Designing a minibinder for a Moraxella osloensis DUF2958 protein

The target is the DUF2958 domain-containing protein of Moraxella osloensis.

Target sequence: MKNSAYVPPRQLNALTEEQKAKIDEIFDTMPKTYEQDGLGDEAVAHLHYMVETPNGYTCHWFITEKDMEEPQYQAFGLVRLHNWPSELGYISLVELCEIDSMKLDLDFKPTTLSQIYATYLNAA

Starting binder sequence: IEDLRRAVERAPGDSYAAALAMALIARGLIEGAPSDEEELEELRELHRLAAQISREEREREKREALQ

All structures and binding effects described here are computed predictions, not laboratory measurements.

1. What happens when the binder has leucine in place of both Met22 and Pro34, and aspartate in place of Arg55? Met22 grazes target Val79, Gly89 and Tyr90, Pro34's backbone hydrogen-bonds to target Tyr57, and Arg55 salt-bridges target Glu87 and contacts Leu88. The result is a predicted loss, so the starting design remains the reference for comparison. Both leucines only brush the target, and Asp55 has no stable partner. Putting an acid near target Glu87 may contribute.

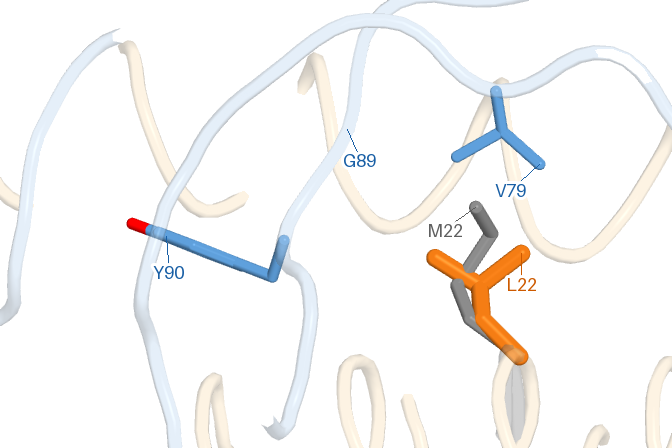
Leucine in place of Met22, with the old side chain gray, the new one orange, and target Val79, Gly89 and Tyr90 blue. Throughout, dashed lines are the polar contacts of just the one model drawn; the text goes by what most predictions agree on, which may be fewer bonds.

2. What follows from isoleucine in place of Leu40, phenylalanine in place of His47 and glycine in place of Ala65? In helix 3, Leu40 skims target Tyr57 and Trp84, while His47 rests against target Val79, Leu81, Trp84 and Glu87. Ala65 has no lasting contact. This candidate is predicted to bind more tightly and becomes the reference. All three positions keep their contact patterns. Phenylalanine probably suits the largely hydrophobic patch better than polar histidine, although its effect is not isolated.

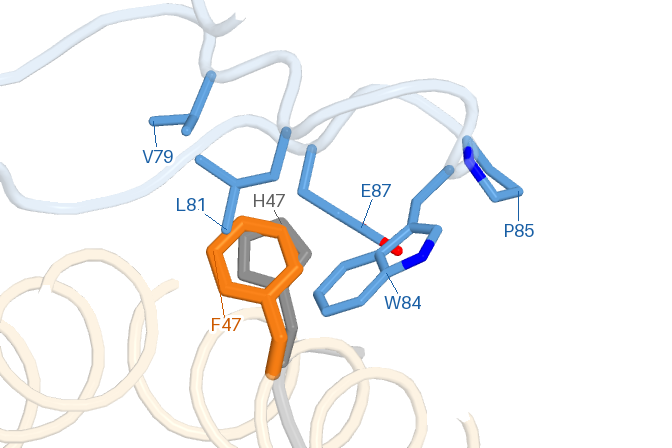
Phenylalanine in place of His47, beside target Val79, Leu81, Trp84 and Glu87.

3. How does the binder fare with arginine in place of Met22, tryptophan in place of Phe47 and alanine in place of Gly65? Met22 now lies against target Gly89, Phe47 covers the hydrophobic patch, and Gly65 is free. The predicted effect is negative. Arg22 adds a hydrogen bond to target Tyr90's backbone and Trp47 keeps the same neighbours, but binder Arg55 loses target Leu88. The bulkier side chains may nudge helix 3 aside.

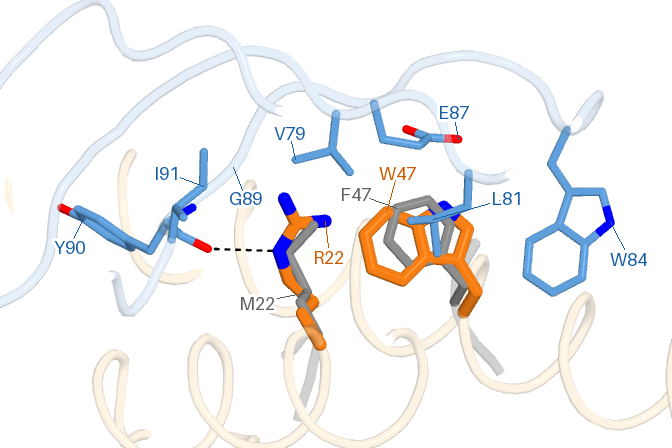
Tryptophan in place of Phe47 and arginine in place of Met22, near target Trp84, Gly89 and Tyr90.

4. What about phenylalanine in place of Ala19 and isoleucine in place of Leu66? Ala19, in helix 2, sits against target Tyr90, and Leu66, in the tail, grazes target Tyr34. A large loss is predicted. Phe19 reaches target Gln74 and Ser92 as well, but binder Ser15, Tyr16 and Met22 lose packing, suggesting that the ring crowds a close fit.

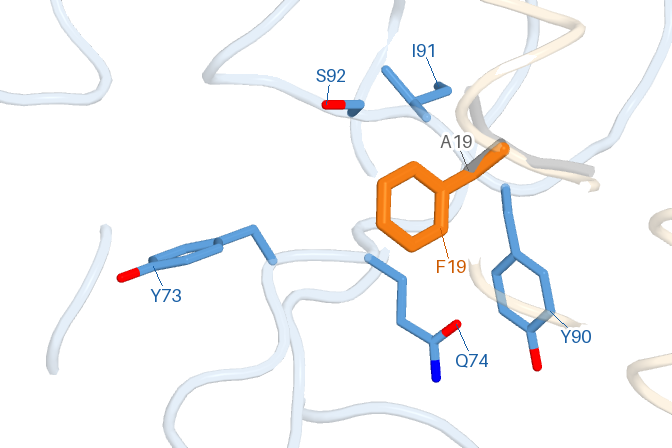
Phenylalanine in place of Ala19, with target Gln74, Tyr90 and Ser92.

5. What comes of leucine in place of Ala19 and aspartate in place of Lys62? Ala19 meets target Tyr90, while Lys62 lies against target Tyr34 and salt-bridges Asp37. The pair is expected to reduce affinity. Leu19 adds target Gln74, Ile91 and Ser92, but binder Tyr16 and Leu20 lose packing, and Asp62 faces target Asp37. Crowding and charge repulsion are both plausible causes.

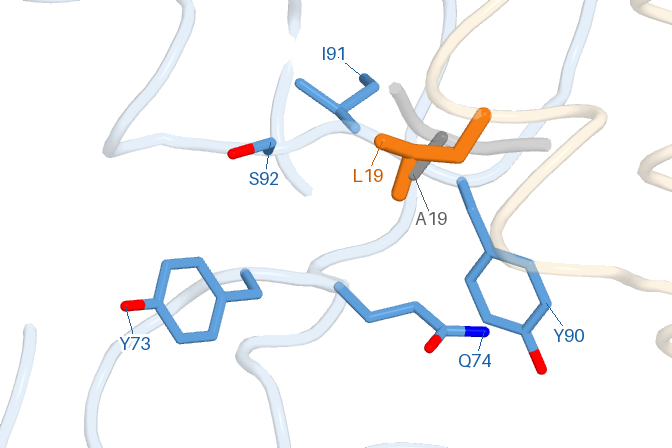
Leucine in place of Ala19, with target Gln74, Tyr90, Ile91 and Ser92.

6. How does binding respond to glutamine in place of Tyr16, isoleucine in place of Ala19 and glutamate in place of Ser54? Tyr16 leans on target Tyr73 and Gln74, while Ala19 touches target Tyr90 and Ser54 hydrogen-bonds to its backbone. The candidate is predicted to bind far more weakly. Gln16 hydrogen-bonds to target Gln74, Ile19 adds target Gln74 and Ser92, and Glu54 keeps the backbone bond, yet binder Ser15 and Met22 lose contacts. Bulk at position 19 is again a suspect.

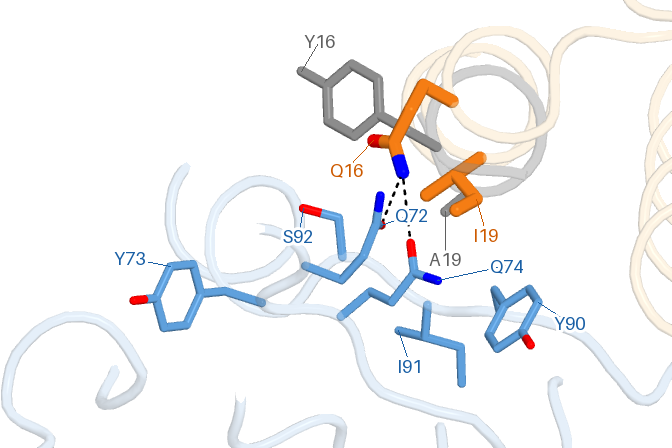
Isoleucine in place of Ala19 and glutamine in place of Tyr16, near target Tyr73, Gln74 and Tyr90.

7. What is the effect of histidine in place of Ser54 and tryptophan in place of Leu66? Ser54 bonds to target Tyr90's backbone, and Leu66 brushes target Tyr34. The predicted effect is strongly negative. His54 keeps the bond and presses against target Tyr90, Trp66 finds no stable partner, and binder Met22, Arg27 and Glu61 lose packing. Position 54 may have little room for a ring.

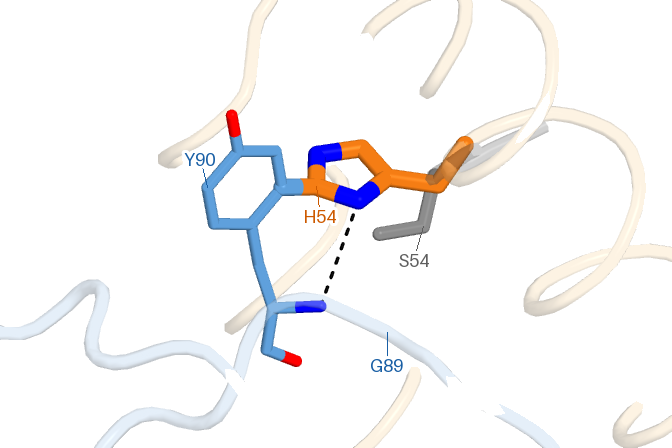
Histidine in place of Ser54, beside target Gly89 and Tyr90.

8. What results from glutamine in place of Ile30, tyrosine in place of Arg58 and phenylalanine in place of Lys62? Ile30 nestles among target Val51, Cys59, Trp61 and Ile99. Arg58 lies against target Tyr34, Phe76 and Tyr90 and salt-bridges Glu65, while Lys62 pairs with target Asp37. These substitutions are expected to reduce affinity sharply. Gln30 keeps target Ile99 but trades the other pocket residues for Thr53 and Ser101. Both new rings retain packing and Tyr58 hydrogen-bonds to target Asp37, but the salt bridges vanish. Lost hydrophobic burial and lost charge pairing probably both matter.

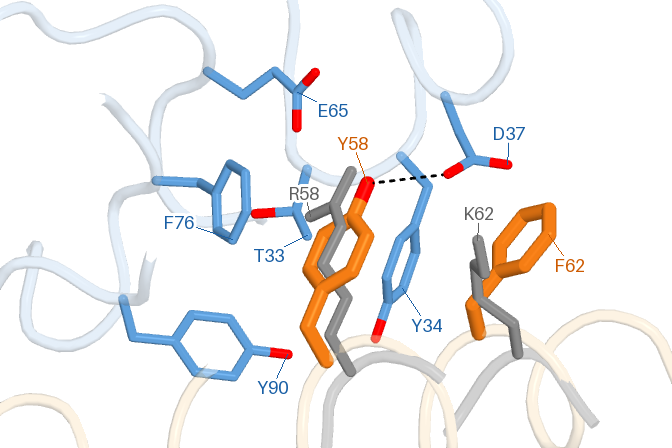
Tyrosine in place of Arg58 and phenylalanine in place of Lys62, near target Tyr34, Asp37 and Glu65.

9. What if the binder carries methionine in place of both Leu20 and Leu66, and tyrosine in place of Phe47? Leu20 touches target Glu95, Leu66 skims target Tyr34, and Phe47 occupies the patch around target Val79. Weaker binding is predicted. Met20 keeps its partner, Met66 has none, and Tyr47 adds a hydrogen bond to target Val79's backbone. That bond may not repay the cost of burying a hydroxyl.

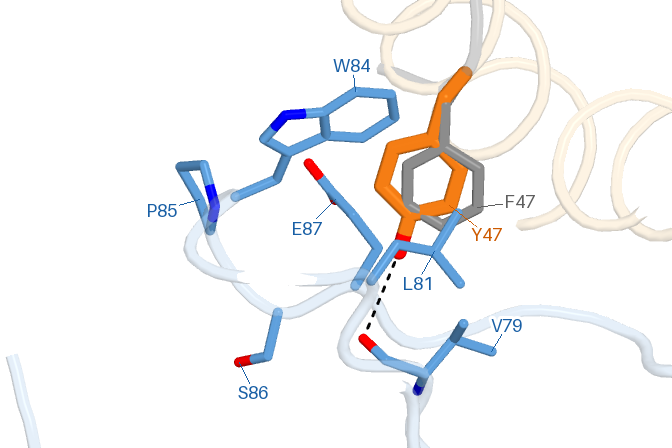
Tyrosine in place of Phe47, with target Val79, Leu81, Trp84 and Glu87.

10. How do arginine in place of Leu29 and leucine in place of Arg44 affect the complex? Both original residues lie against target Trp84, and Leu29 also meets target Tyr57. The predicted loss is large. No reliable binding arrangement emerges, so new contacts cannot be assigned. A charge at position 29 may be poorly tolerated on this hydrophobic surface.

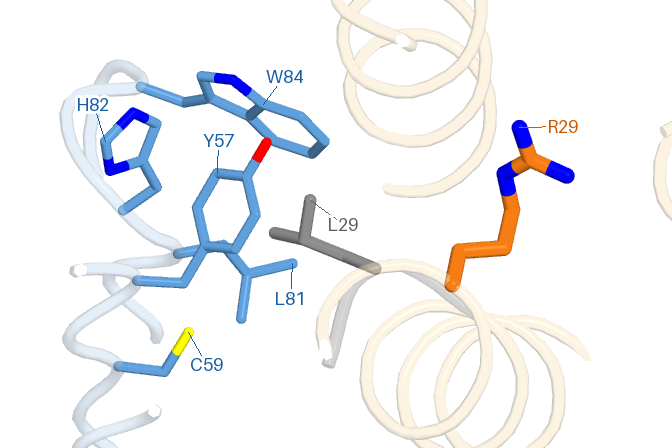
Arginine in place of Leu29, overlaid on the reference pose near target Tyr57, Leu81 and Trp84.

11. What happens with methionine in place of Arg27 and isoleucine in place of both Leu43 and Leu66? Arg27 salt-bridges target Glu98 and touches Ile99, Leu43 rests on target Trp84, and Leu66 grazes target Tyr34. This candidate is predicted to bind much more weakly. The binder shifts, bringing Met27 against target Cys59, Leu81, His82 and Trp84. Ile43 only skims that tryptophan, and Ile66 is free. The lost salt bridge may help hold helix 2 in register.

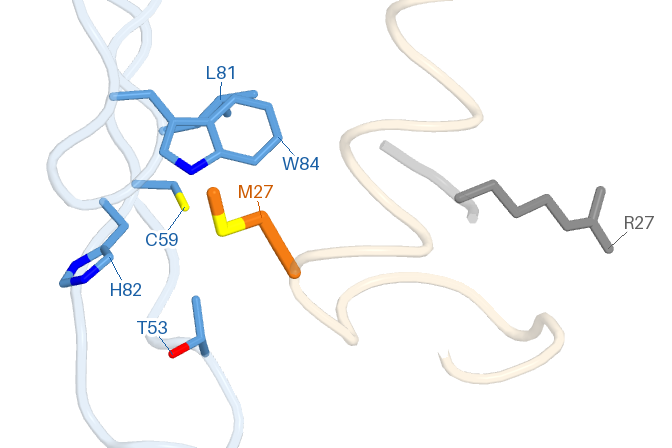
Methionine in place of Arg27, with the old binder overlaid on the new pose near target Cys59, Leu81, His82 and Trp84.

12. What about valine in place of Ile1 and arginine in place of Leu49? Neither original residue touches the target steadily. The predicted effect is positive, and this candidate becomes the reference. The new residues also lack steady contacts, so the interface does not explain the result.

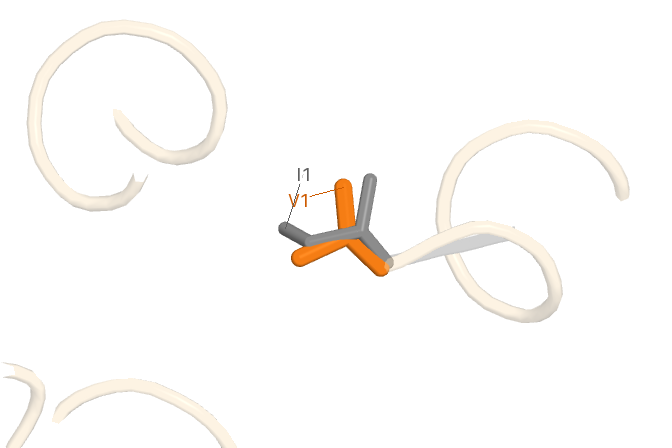
Valine in place of Ile1, with no target residue close enough to draw.

13. What follows from tyrosine in place of Gly28 and leucine in place of Ile40? Gly28, in helix 2, has no stable partner, while Ile40 brushes target Tyr57 and Trp84. The pair is expected to enhance affinity, and both substitutions enter the reference. Tyr28 makes no steady contact, the restored Leu40 settles against target Tyr57, and binder Arg27 and Glu31 gain contacts with target Glu98 and Ile99, respectively. Leucine may fit better, and replacing flexible glycine may steady the helix.

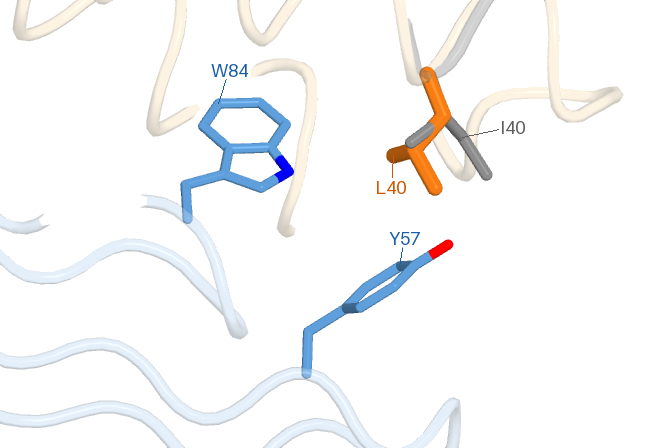
Leucine in place of Ile40, beside target Tyr57 and Trp84.

14. How does the binder fare with leucine in place of Arg58 and phenylalanine in place of Leu66? Arg58 now salt-bridges target Asp37 and Glu65 while lying against the nearby aromatic rings, and Leu66 skims target Tyr34. The outcome is a large predicted loss. Leu58 preserves the aromatic packing and makes backbone hydrogen bonds but cannot pair with the acids, and Phe66 has no lasting contact. Together with candidate 8, this suggests that position 58 needs its charge.

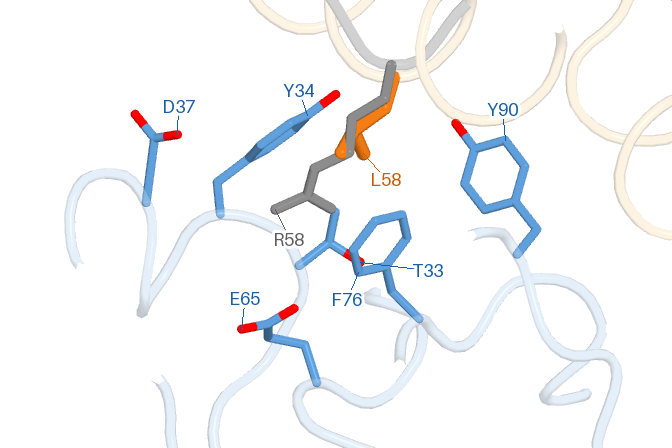
Leucine in place of Arg58, with target Tyr34, Asp37, Glu65, Phe76 and Tyr90.

15. What comes of isoleucine in place of Met22, tyrosine in place of Leu40 and lysine in place of Arg48? Met22 meets target Gly89, Leu40 meets target Tyr57, and Arg48 grazes target Glu87. Predicted binding is essentially unchanged, and the reference stays. Tyr40 adds packing against target His82 and Trp84 and hydrogen bonds to Asn83 and Trp84, while Ile22 and Lys48 only brush the target. Gains at position 40 may offset lost packing at 22.

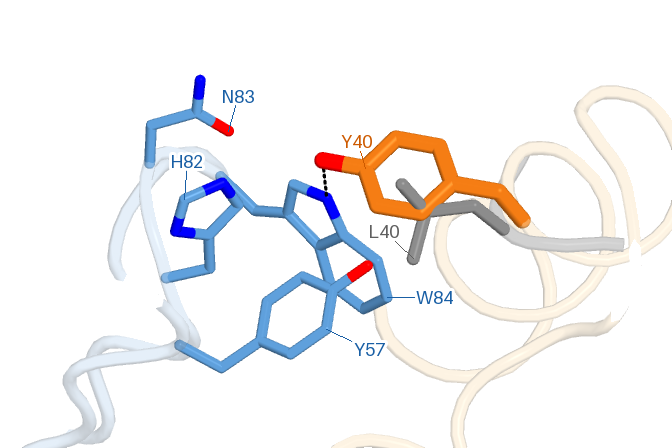
Tyrosine in place of Leu40, with target Tyr57, His82, Asn83 and Trp84.

16. What results from tyrosine in place of Met22, valine in place of Ile30 and isoleucine in place of Phe47? Met22 touches target Gly89, Ile30 fills the pocket by target Trp61, and Phe47 covers the patch by target Val79. The combination is expected to reduce affinity greatly. Tyr22 moves onto target Val79 and Leu81, Val30 loses target Cys59 and Trp61, and Ile47 loses target Val79 and Glu87. The two smaller side chains probably underfill their sites.

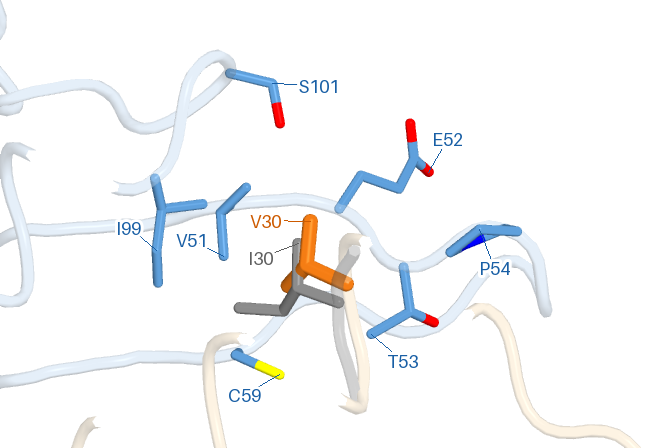
Valine in place of Ile30, near target Val51, Cys59 and Ile99.

The best design overall is candidate 13, predicted to bind far more tightly than the start. It carries valine in place of Ile1, tyrosine in place of Gly28, phenylalanine in place of His47 and arginine in place of Leu49.

Final binder sequence: VEDLRRAVERAPGDSYAAALAMALIARYLIEGAPSDEEELEELRELFRRAAQISREEREREKREGLQ

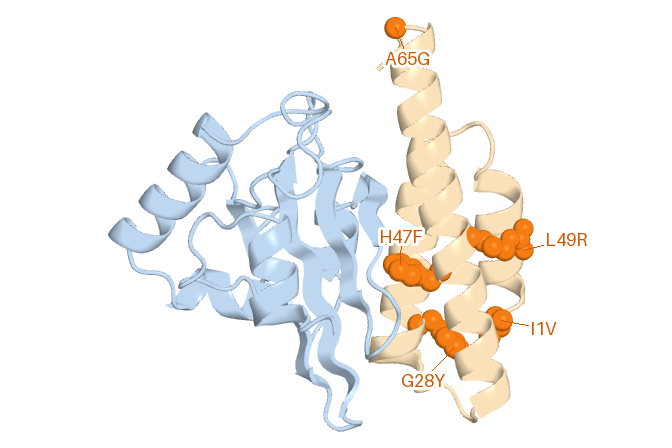
The final complex, with the target pale blue, the binder pale orange and the side chains that differ from the start as orange spheres.

Because the substitutions come in groups, preferences at single positions are inferences. The predictions favor a hydrophobic centre on the binder: isoleucine at 30 against target Val51, Cys59, Trp61 and Ile99, leucines at 29 and 43 around target Trp84, and phenylalanine at 47 over target Val79 and Leu81. Position 40 appears more tolerant. Beside target Tyr90, they favor small side chains, alanine at 19 and serine at 54.

They also favor positive binder residues facing the target's acids: Arg27 with Glu98, Arg55 with Glu87, Arg58 with Asp37 and Glu65, and Lys62 with Asp37. They argue against removing these charges, enlarging positions 19 and 54, or making the hydrophobic centre smaller or more polar, even when the new side chain adds contacts of its own.